# A nanobody against a GYD domain-containing protein

The nanobody covers a largely helical patch on its target, a GYD domain-containing protein from Planctomycetota. The surface is rich in charge, with aspartates toward one end and a lysine and an arginine toward the other.

Target sequence: MVRYLVLLKFTDQGIRNVADSIDRATAFRKAARDKGAEVEAHFWTLGAYDGVFILRAPDEATAAGLVLGLGHTASVSTNMLRAFDEAEFEEVLGHAT

Starting nanobody: EVQLLESGGGLVQAGDSLRLSCAASGRGFEEYAMGWFRQAPGKEREFVAAIAPTSLRTYYADSVKGRFTISRDNAKNTVYLQMNSLKPEDTAIYYCAASDDFDSGLIYRPSIYDYWGQGTQVTVSS

In silico complex, binder last:
Amino acid sequence: MVRYLVLLKFTDQGIRNVADSIDRATAFRKAARDKGAEVEAHFWTLGAYDGVFILRAPDEATAAGLVLGLGHTASVSTNMLRAFDEAEFEEVLGHAT
Amino acid sequence: EVQLLESGGGLVQAGDSLRLSCAASGRGFEEYAMGWFRQAPGKEREFVAAIAPTSLRTYYADSVKGRFTISRDNAKNTVYLQMNSLKPEDTAIYYCAASDDFDSGLIYRPSIYDYWGQGTQVTVSS
Repeated sequence: MVRYLVLLKFTDQGIRNVADSIDRATAFRKAARDKGAEVEAHFWTLGAYDGVFILRAPDEATAAGLVLGLGHTASVSTNMLRAFDEAEFEEVLGHAT
Repeated sequence: EVQLLESGGGLVQAGDSLRLSCAASGRGFEEYAMGWFRQAPGKEREFVAAIAPTSLRTYYADSVKGRFTISRDNAKNTVYLQMNSLKPEDTAIYYCAASDDFDSGLIYRPSIYDYWGQGTQVTVSS
């Protein structure tokens, strides 16, 4: 399982239809579960970004495909951050030397 | 995946009311956008009403607005169409539909719905 932090900004279309945002998120959570992934948390935010969710997926291709599918509605732009927990990051550090 | 079964159709007179039900089986009913469509003989399937999965916002065709009410009961996995002040023009087969996607600008299009019931006949005589 791999984890991503996905940062969201509304596009012009997304802000015009901002009332859809909660129901679009419901659709995405279902799409994620159907592919063996999970949205572990989702927040709508103020500031530089308009939202963030944490996606846990069986592999990187699944995560990327789900996020690309989210972009098809042209309602949000996305910025994916591969996230490592403490145990995973210890393994990463093993390669830094 | 969801399976849909409509009920409550029948023969009524103009001005009468009917309530259609659509029972869903399968997982995740509460996450589907639900819609009602209808098709009269020789006509294309047309949008009647839809209800969003989480916000529960409702959408209606102009021809039924003020007369029909869509609602859902997630505990019973059921969506309803209350049809009041029925007219002969409302005569059609009524289909329940479900979509695992949501877009308020496209919710009236049959193509966004992935799952369909077999339909229930509503006939309104003058």

Residues are numbered sequentially along each chain, not by an antibody scheme. The structures and the effect of every sequence change are computed, not measured. All edits are in the binder, whose three binding loops are CDR1, CDR2 and CDR3. Each candidate is built on and compared with the baseline, the best design so far.

## The loops along the helix

We begin in CDR3 with aspartate 101 to threonine. The aspartate only grazes the target's Ala27. The Thr101 variant is predicted to bind about as well, and the baseline stays. Threonine makes the same glancing contact, so the charge here seems to matter little.

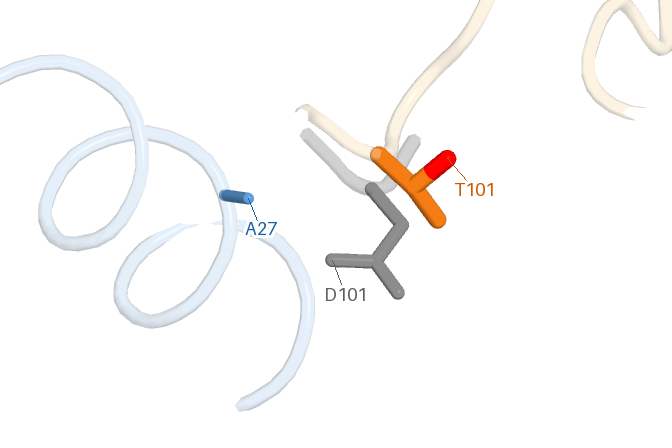
Aspartate 101 to threonine beside target Ala27, with the old side chain gray, the new one orange and the target's residues blue. Each close-up shows one of several predicted models, with close polar atoms joined by dashes; the description keeps to bonds found in a majority of the models.

In CDR2, consider serine 55 to threonine. The serine hydrogen-bonds to the target's Asp23 through both backbone and side chain. On this prediction, the edit would make binding stronger, and Thr55 enters the baseline. Threonine keeps those bonds and also rests against the target's Ile22 and Asp23. Its extra methyl group probably adds packing without costing the hydroxyl.

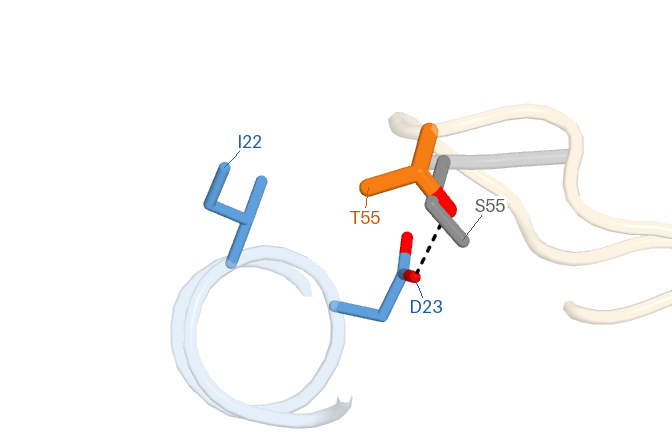
Serine 55 to threonine, with target Ile22 and Asp23.

The next candidate changes tyrosine 32 to tryptophan in CDR1, where the tyrosine lies against the target's Lys30. The prediction is a worse binder, so tyrosine stays. Tryptophan still meets Lys30, and the contacts do not explain the loss.

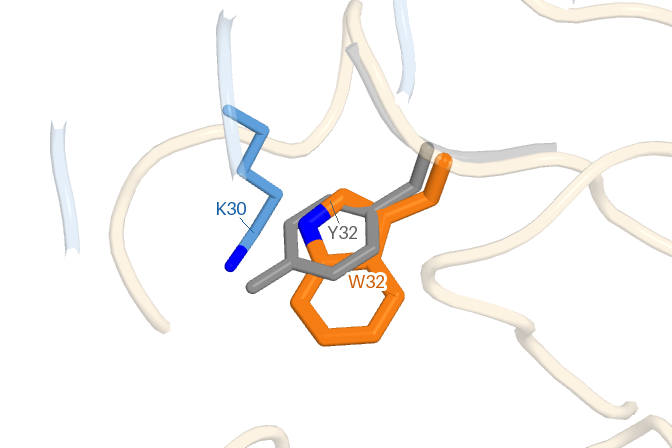
Tyrosine 32 to tryptophan, with target Lys30.

Two CDR3 edits come together: phenylalanine 102 to tryptophan and serine 104 to phenylalanine. Phe102 sits against the target's Asp20 and Asp23, while Ser104 hydrogen-bonds to Asp20 through backbone and side chain. With both in place, predicted binding falls sharply, and neither is kept. The model cannot place this binder reliably. Added bulk or the lost hydroxyl could be responsible, but we cannot separate the edits.

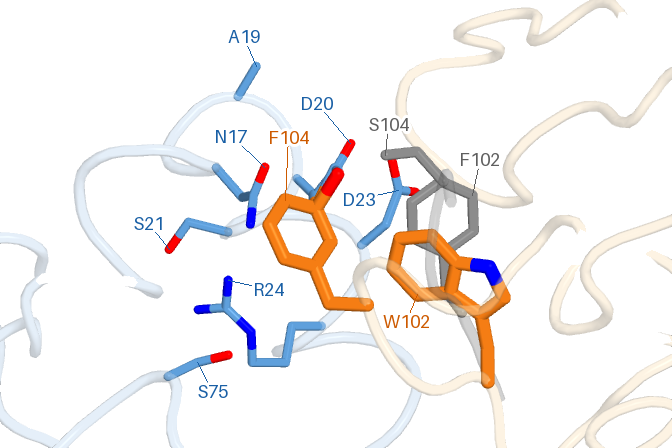
Phenylalanine 102 to tryptophan and serine 104 to phenylalanine, with target residues including Asp20, Asp23 and Arg24.

Between those positions comes aspartate 103 to glutamate. The aspartate lies near the target's Asp20, another negative charge. The Glu103 variant is expected to bind about as well and is not carried forward. The longer side chain reaches a salt bridge with the target's Arg24, and binder Ala52 now settles against target Asp23. The like charge near Asp20 remains, however, and the new contacts bring no clear benefit.

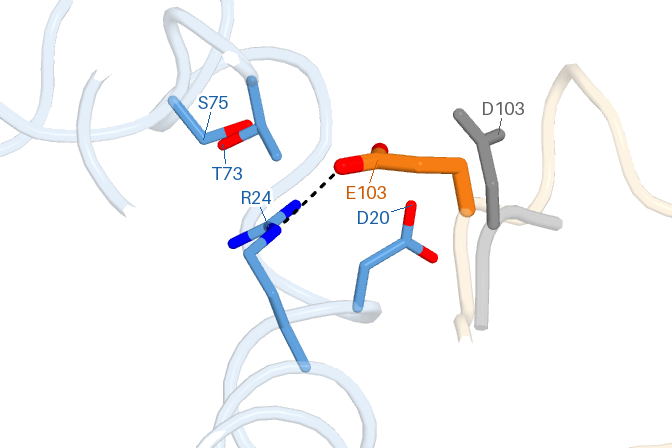
Aspartate 103 to glutamate, with target residues including Asp20 and Arg24.

Back in CDR2, we have alanine 52 to lysine. In the baseline, the alanine just brushes the target's Asp23. On this prediction, lysine would make binding much weaker, so alanine remains. No dependable pose emerges. Although lysine complements an aspartate in charge, there may be too little room for it beside the loop residues that already hold Asp23.

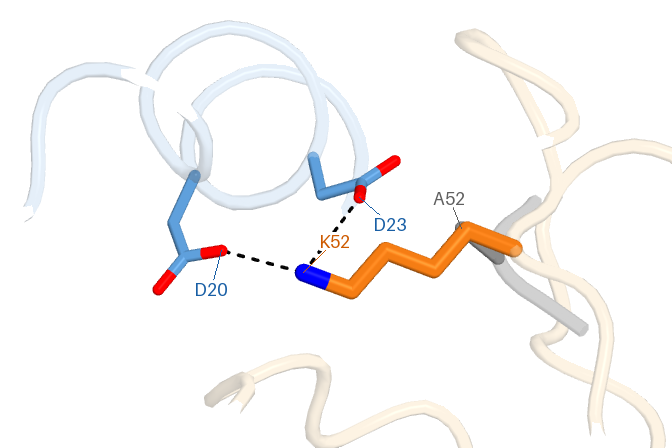
Alanine 52 to lysine, with target Asp20 and Asp23.

## The basic end and the acidic end

Glutamate 31 to arginine reverses a charge in CDR1. The glutamate lies against the target's Thr26 and Lys30 and forms a salt bridge with its Arg33. The computed result is a far worse binder, and the edit is dropped. The bound arrangement is uncertain, but the likely cause is the loss of the salt bridge and the arrival of a positive charge beside two basic target residues.

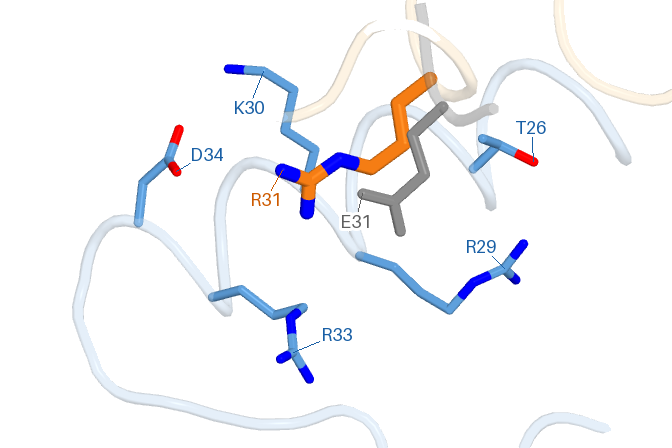
Glutamate 31 to arginine, with target residues including Thr26, Lys30 and Arg33.

Phenylalanine 102 to glycine removes the ring that covers the target's Asp20 and Asp23. With glycine in place, modelled binding falls steeply, and Phe102 stays. No trustworthy pose remains. This single edit suggests that the ring supplies important packing, though glycine may also loosen CDR3.

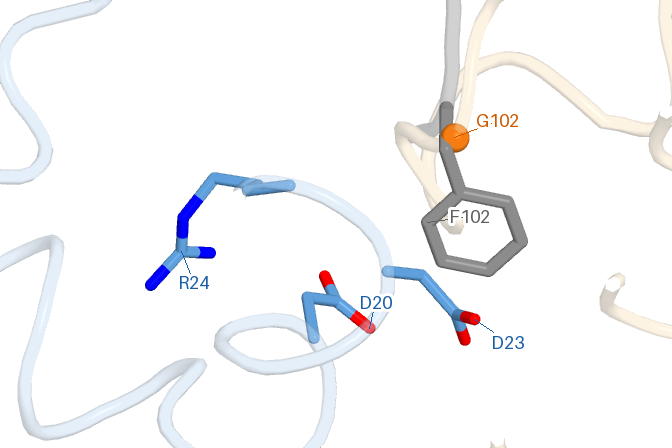
Phenylalanine 102 to glycine, with target Asp20, Asp23 and Arg24.

Further along CDR3 is glycine 105 to glutamate. The glycine makes no lasting contact with the target. The Glu105 variant is predicted to bind better and becomes the baseline. Glutamate hydrogen-bonds to the target's Asn17, in a loop beside the helical patch. A carboxylate is a good acceptor for an asparagine amide, and this extension of the interface probably accounts for the gain.

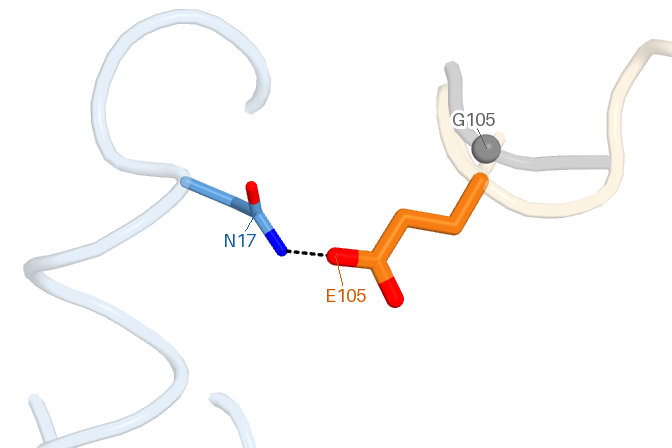
Glycine 105 to glutamate, with target Asn17.

## The contacts from Asn17 to Thr26

This candidate pairs threonine 54 to isoleucine with phenylalanine 102 to alanine. Thr54 touches the target's Ile22 and hydrogen-bonds to its Thr26 and, through the backbone, its Asp23. Phe102 lies on target Asp20 and Asp23. On this prediction, the pair would make binding much weaker, and both are discarded. The model finds no convincing complex. Isoleucine lacks a hydroxyl, but losing the ring might be enough, as the glycine variant suggests, so the effect at 54 remains unknown.

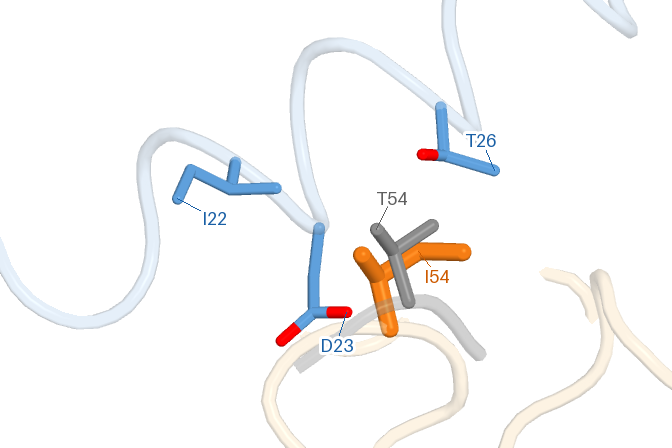
Threonine 54 to isoleucine, with target Ile22, Asp23 and Thr26.

Next come threonine 55 to serine and glutamate 105 to alanine. Thr55 packs against the target's Ile22 and Asp23 and bonds to the latter, while Glu105 bonds to its Asn17. The model gives a far worse binder, and the baseline holds. Serine keeps the Asp23 bonds but loses the packing, and alanine has no stable partner. Binder Arg57 picks up contact with target Ala19, evidently too little to compensate. The result fits the earlier gains at 55 and 105, though each edit's share is unknown.

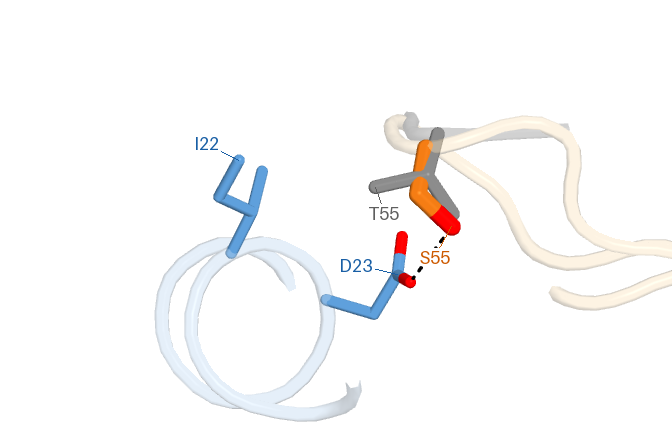
Threonine 55 to serine, with target Ile22 and Asp23.

Phenylalanine 102 to lysine puts a positive charge where the ring meets the target's Asp20 and Asp23. With lysine in place, predicted binding falls heavily, and the edit is set aside. There is no reliable pose to inspect. Taken with the other variants at 102, this suggests that the site needs phenylalanine's shape, for which an opposite charge is no substitute.

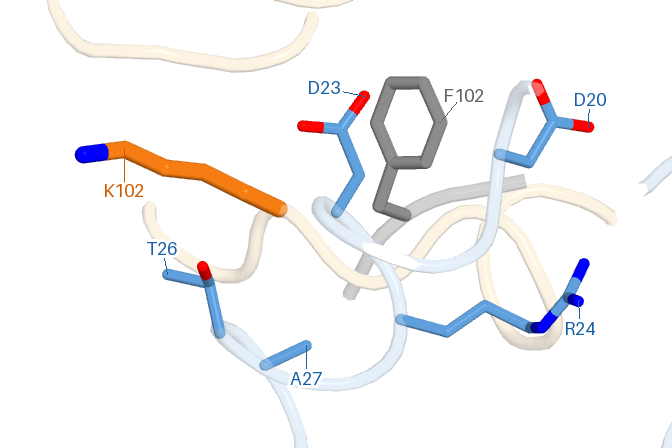
Phenylalanine 102 to lysine, with target residues including Asp20, Asp23 and Arg24.

Another pair is threonine 55 to asparagine and glutamate 105 to histidine. The old residues engage the target's Ile22 and Asp23, and its Asn17, respectively. This variant is expected to bind far worse and is not retained. Its placement on the target is unresolved. Both replacements can form hydrogen bonds, but perhaps not with the required geometry, and either could be the cause.

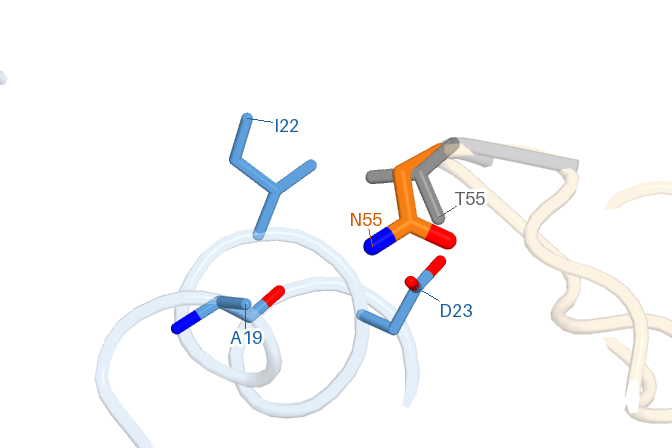
Threonine 55 to asparagine, overlaid on the baseline pose, with target Ala19, Ile22 and Asp23.

## Charges along CDR3

Now take aspartate 100 to alanine with leucine 106 to lysine. In the current baseline, Asp100 packs against the target's Lys30 and forms a salt bridge with it, but also lies near the target's negative Asp34. Leu106 has no persistent target contact. On this prediction, the pair would make binding stronger, and both edits join the baseline. Alanine still touches Lys30, while Lys106 finds no regular partner. Relief of repulsion from Asp34 may outweigh the lost salt bridge, but an indirect effect of Lys106 is also possible, so neither edit earns the credit alone.

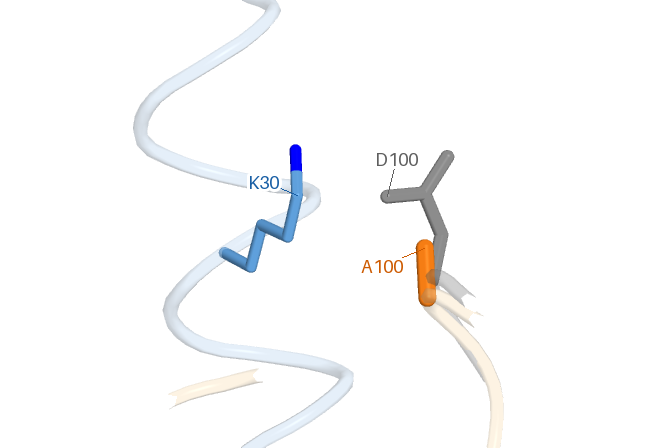
Aspartate 100 to alanine, with target Lys30.

The following candidate combines aspartate 101 to glutamate with serine 104 to arginine. Asp101 skims the target's Ala27, and Ser104 hydrogen-bonds to its Asp20. The prediction is a much worse binder, so neither edit is adopted. Glu101 still only skims Ala27. Arg104 lies against Asp20 and forms a salt bridge in place of serine's hydrogen bonds. Meanwhile, binder Asp103 is no longer close to Asp20, and binder Glu105 loses its bond and packing with target Asn17. The long arginine may shift the loop, though the edit at 101 could contribute.

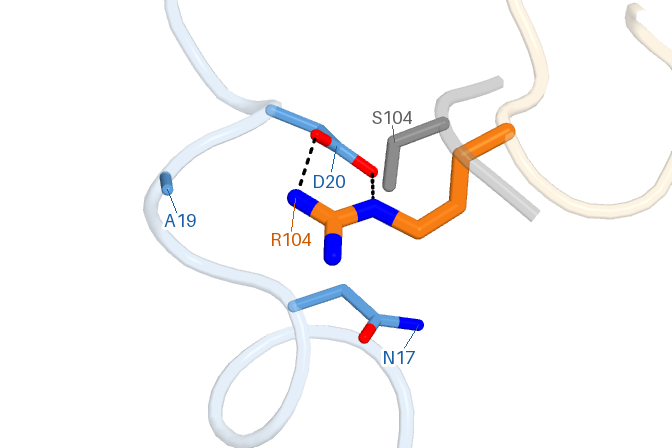
Serine 104 to arginine, with target Asn17, Ala19 and Asp20.

Aspartate 103 to asparagine neutralizes the binder charge near the target's Asp20. With asparagine in place, computed binding stays about level, and Asp103 remains. The amide makes only slight contact with Asp20. Since glutamate also changed little, this like-charge pairing appears to cost little.

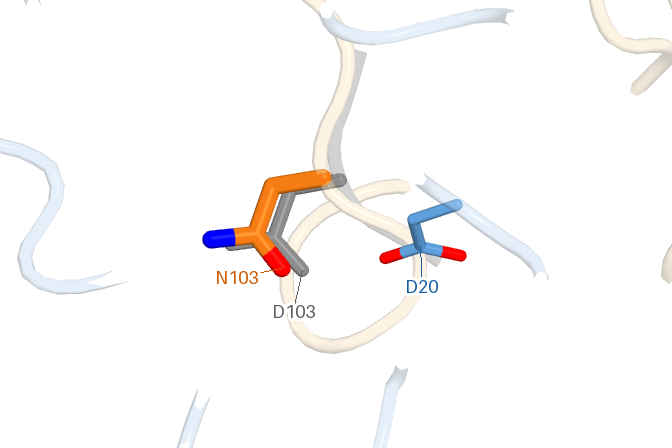
Aspartate 103 to asparagine, with target Asp20.

## The whole interface

The best design carries serine 55 to threonine, aspartate 100 to alanine, glycine 105 to glutamate and leucine 106 to lysine. It is predicted to bind far better than the start, and its interface is modelled with confidence.

Final nanobody: EVQLLESGGGLVQAGDSLRLSCAASGRGFEEYAMGWFRQAPGKEREFVAAIAPTTLRTYYADSVKGRFTISRDNAKNTVYLQMNSLKPEDTAIYYCAASADFDSEKIYRPSIYDYWGQGTQVTVSS

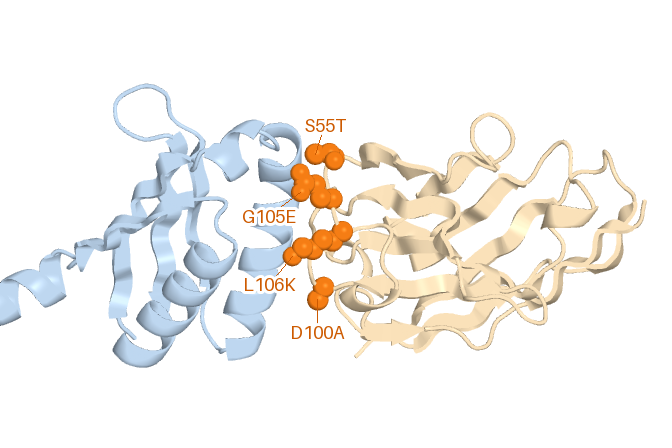
The final complex, with the target pale blue, the binder pale orange and the side chains that differ from the start as orange spheres.

The predictions favor a binder that surrounds the target's Asp20 and Asp23 with packing and uncharged hydrogen-bonding groups. That means a phenylalanine ring at 102, a small alanine at 52, and threonine at 55 to offer both a hydroxyl and a methyl. Pro53, Thr54 and Ser104 also contact this region, though none was edited alone.

At the edges, they favor binder Glu105 for the target's Asn17, and binder Glu31 for its Arg33. Against target Lys30 they prefer tyrosine to tryptophan at 32, and Ala100 is favored in combination with Lys106. Positions 101 and 103 tolerate the modest single edits tried.

The predictions argue against removing the ring at 102, reversing the charge at 31, and crowding the target's aspartates with long basic side chains. On this surface, an opposite charge appears useful only when its side chain also fits.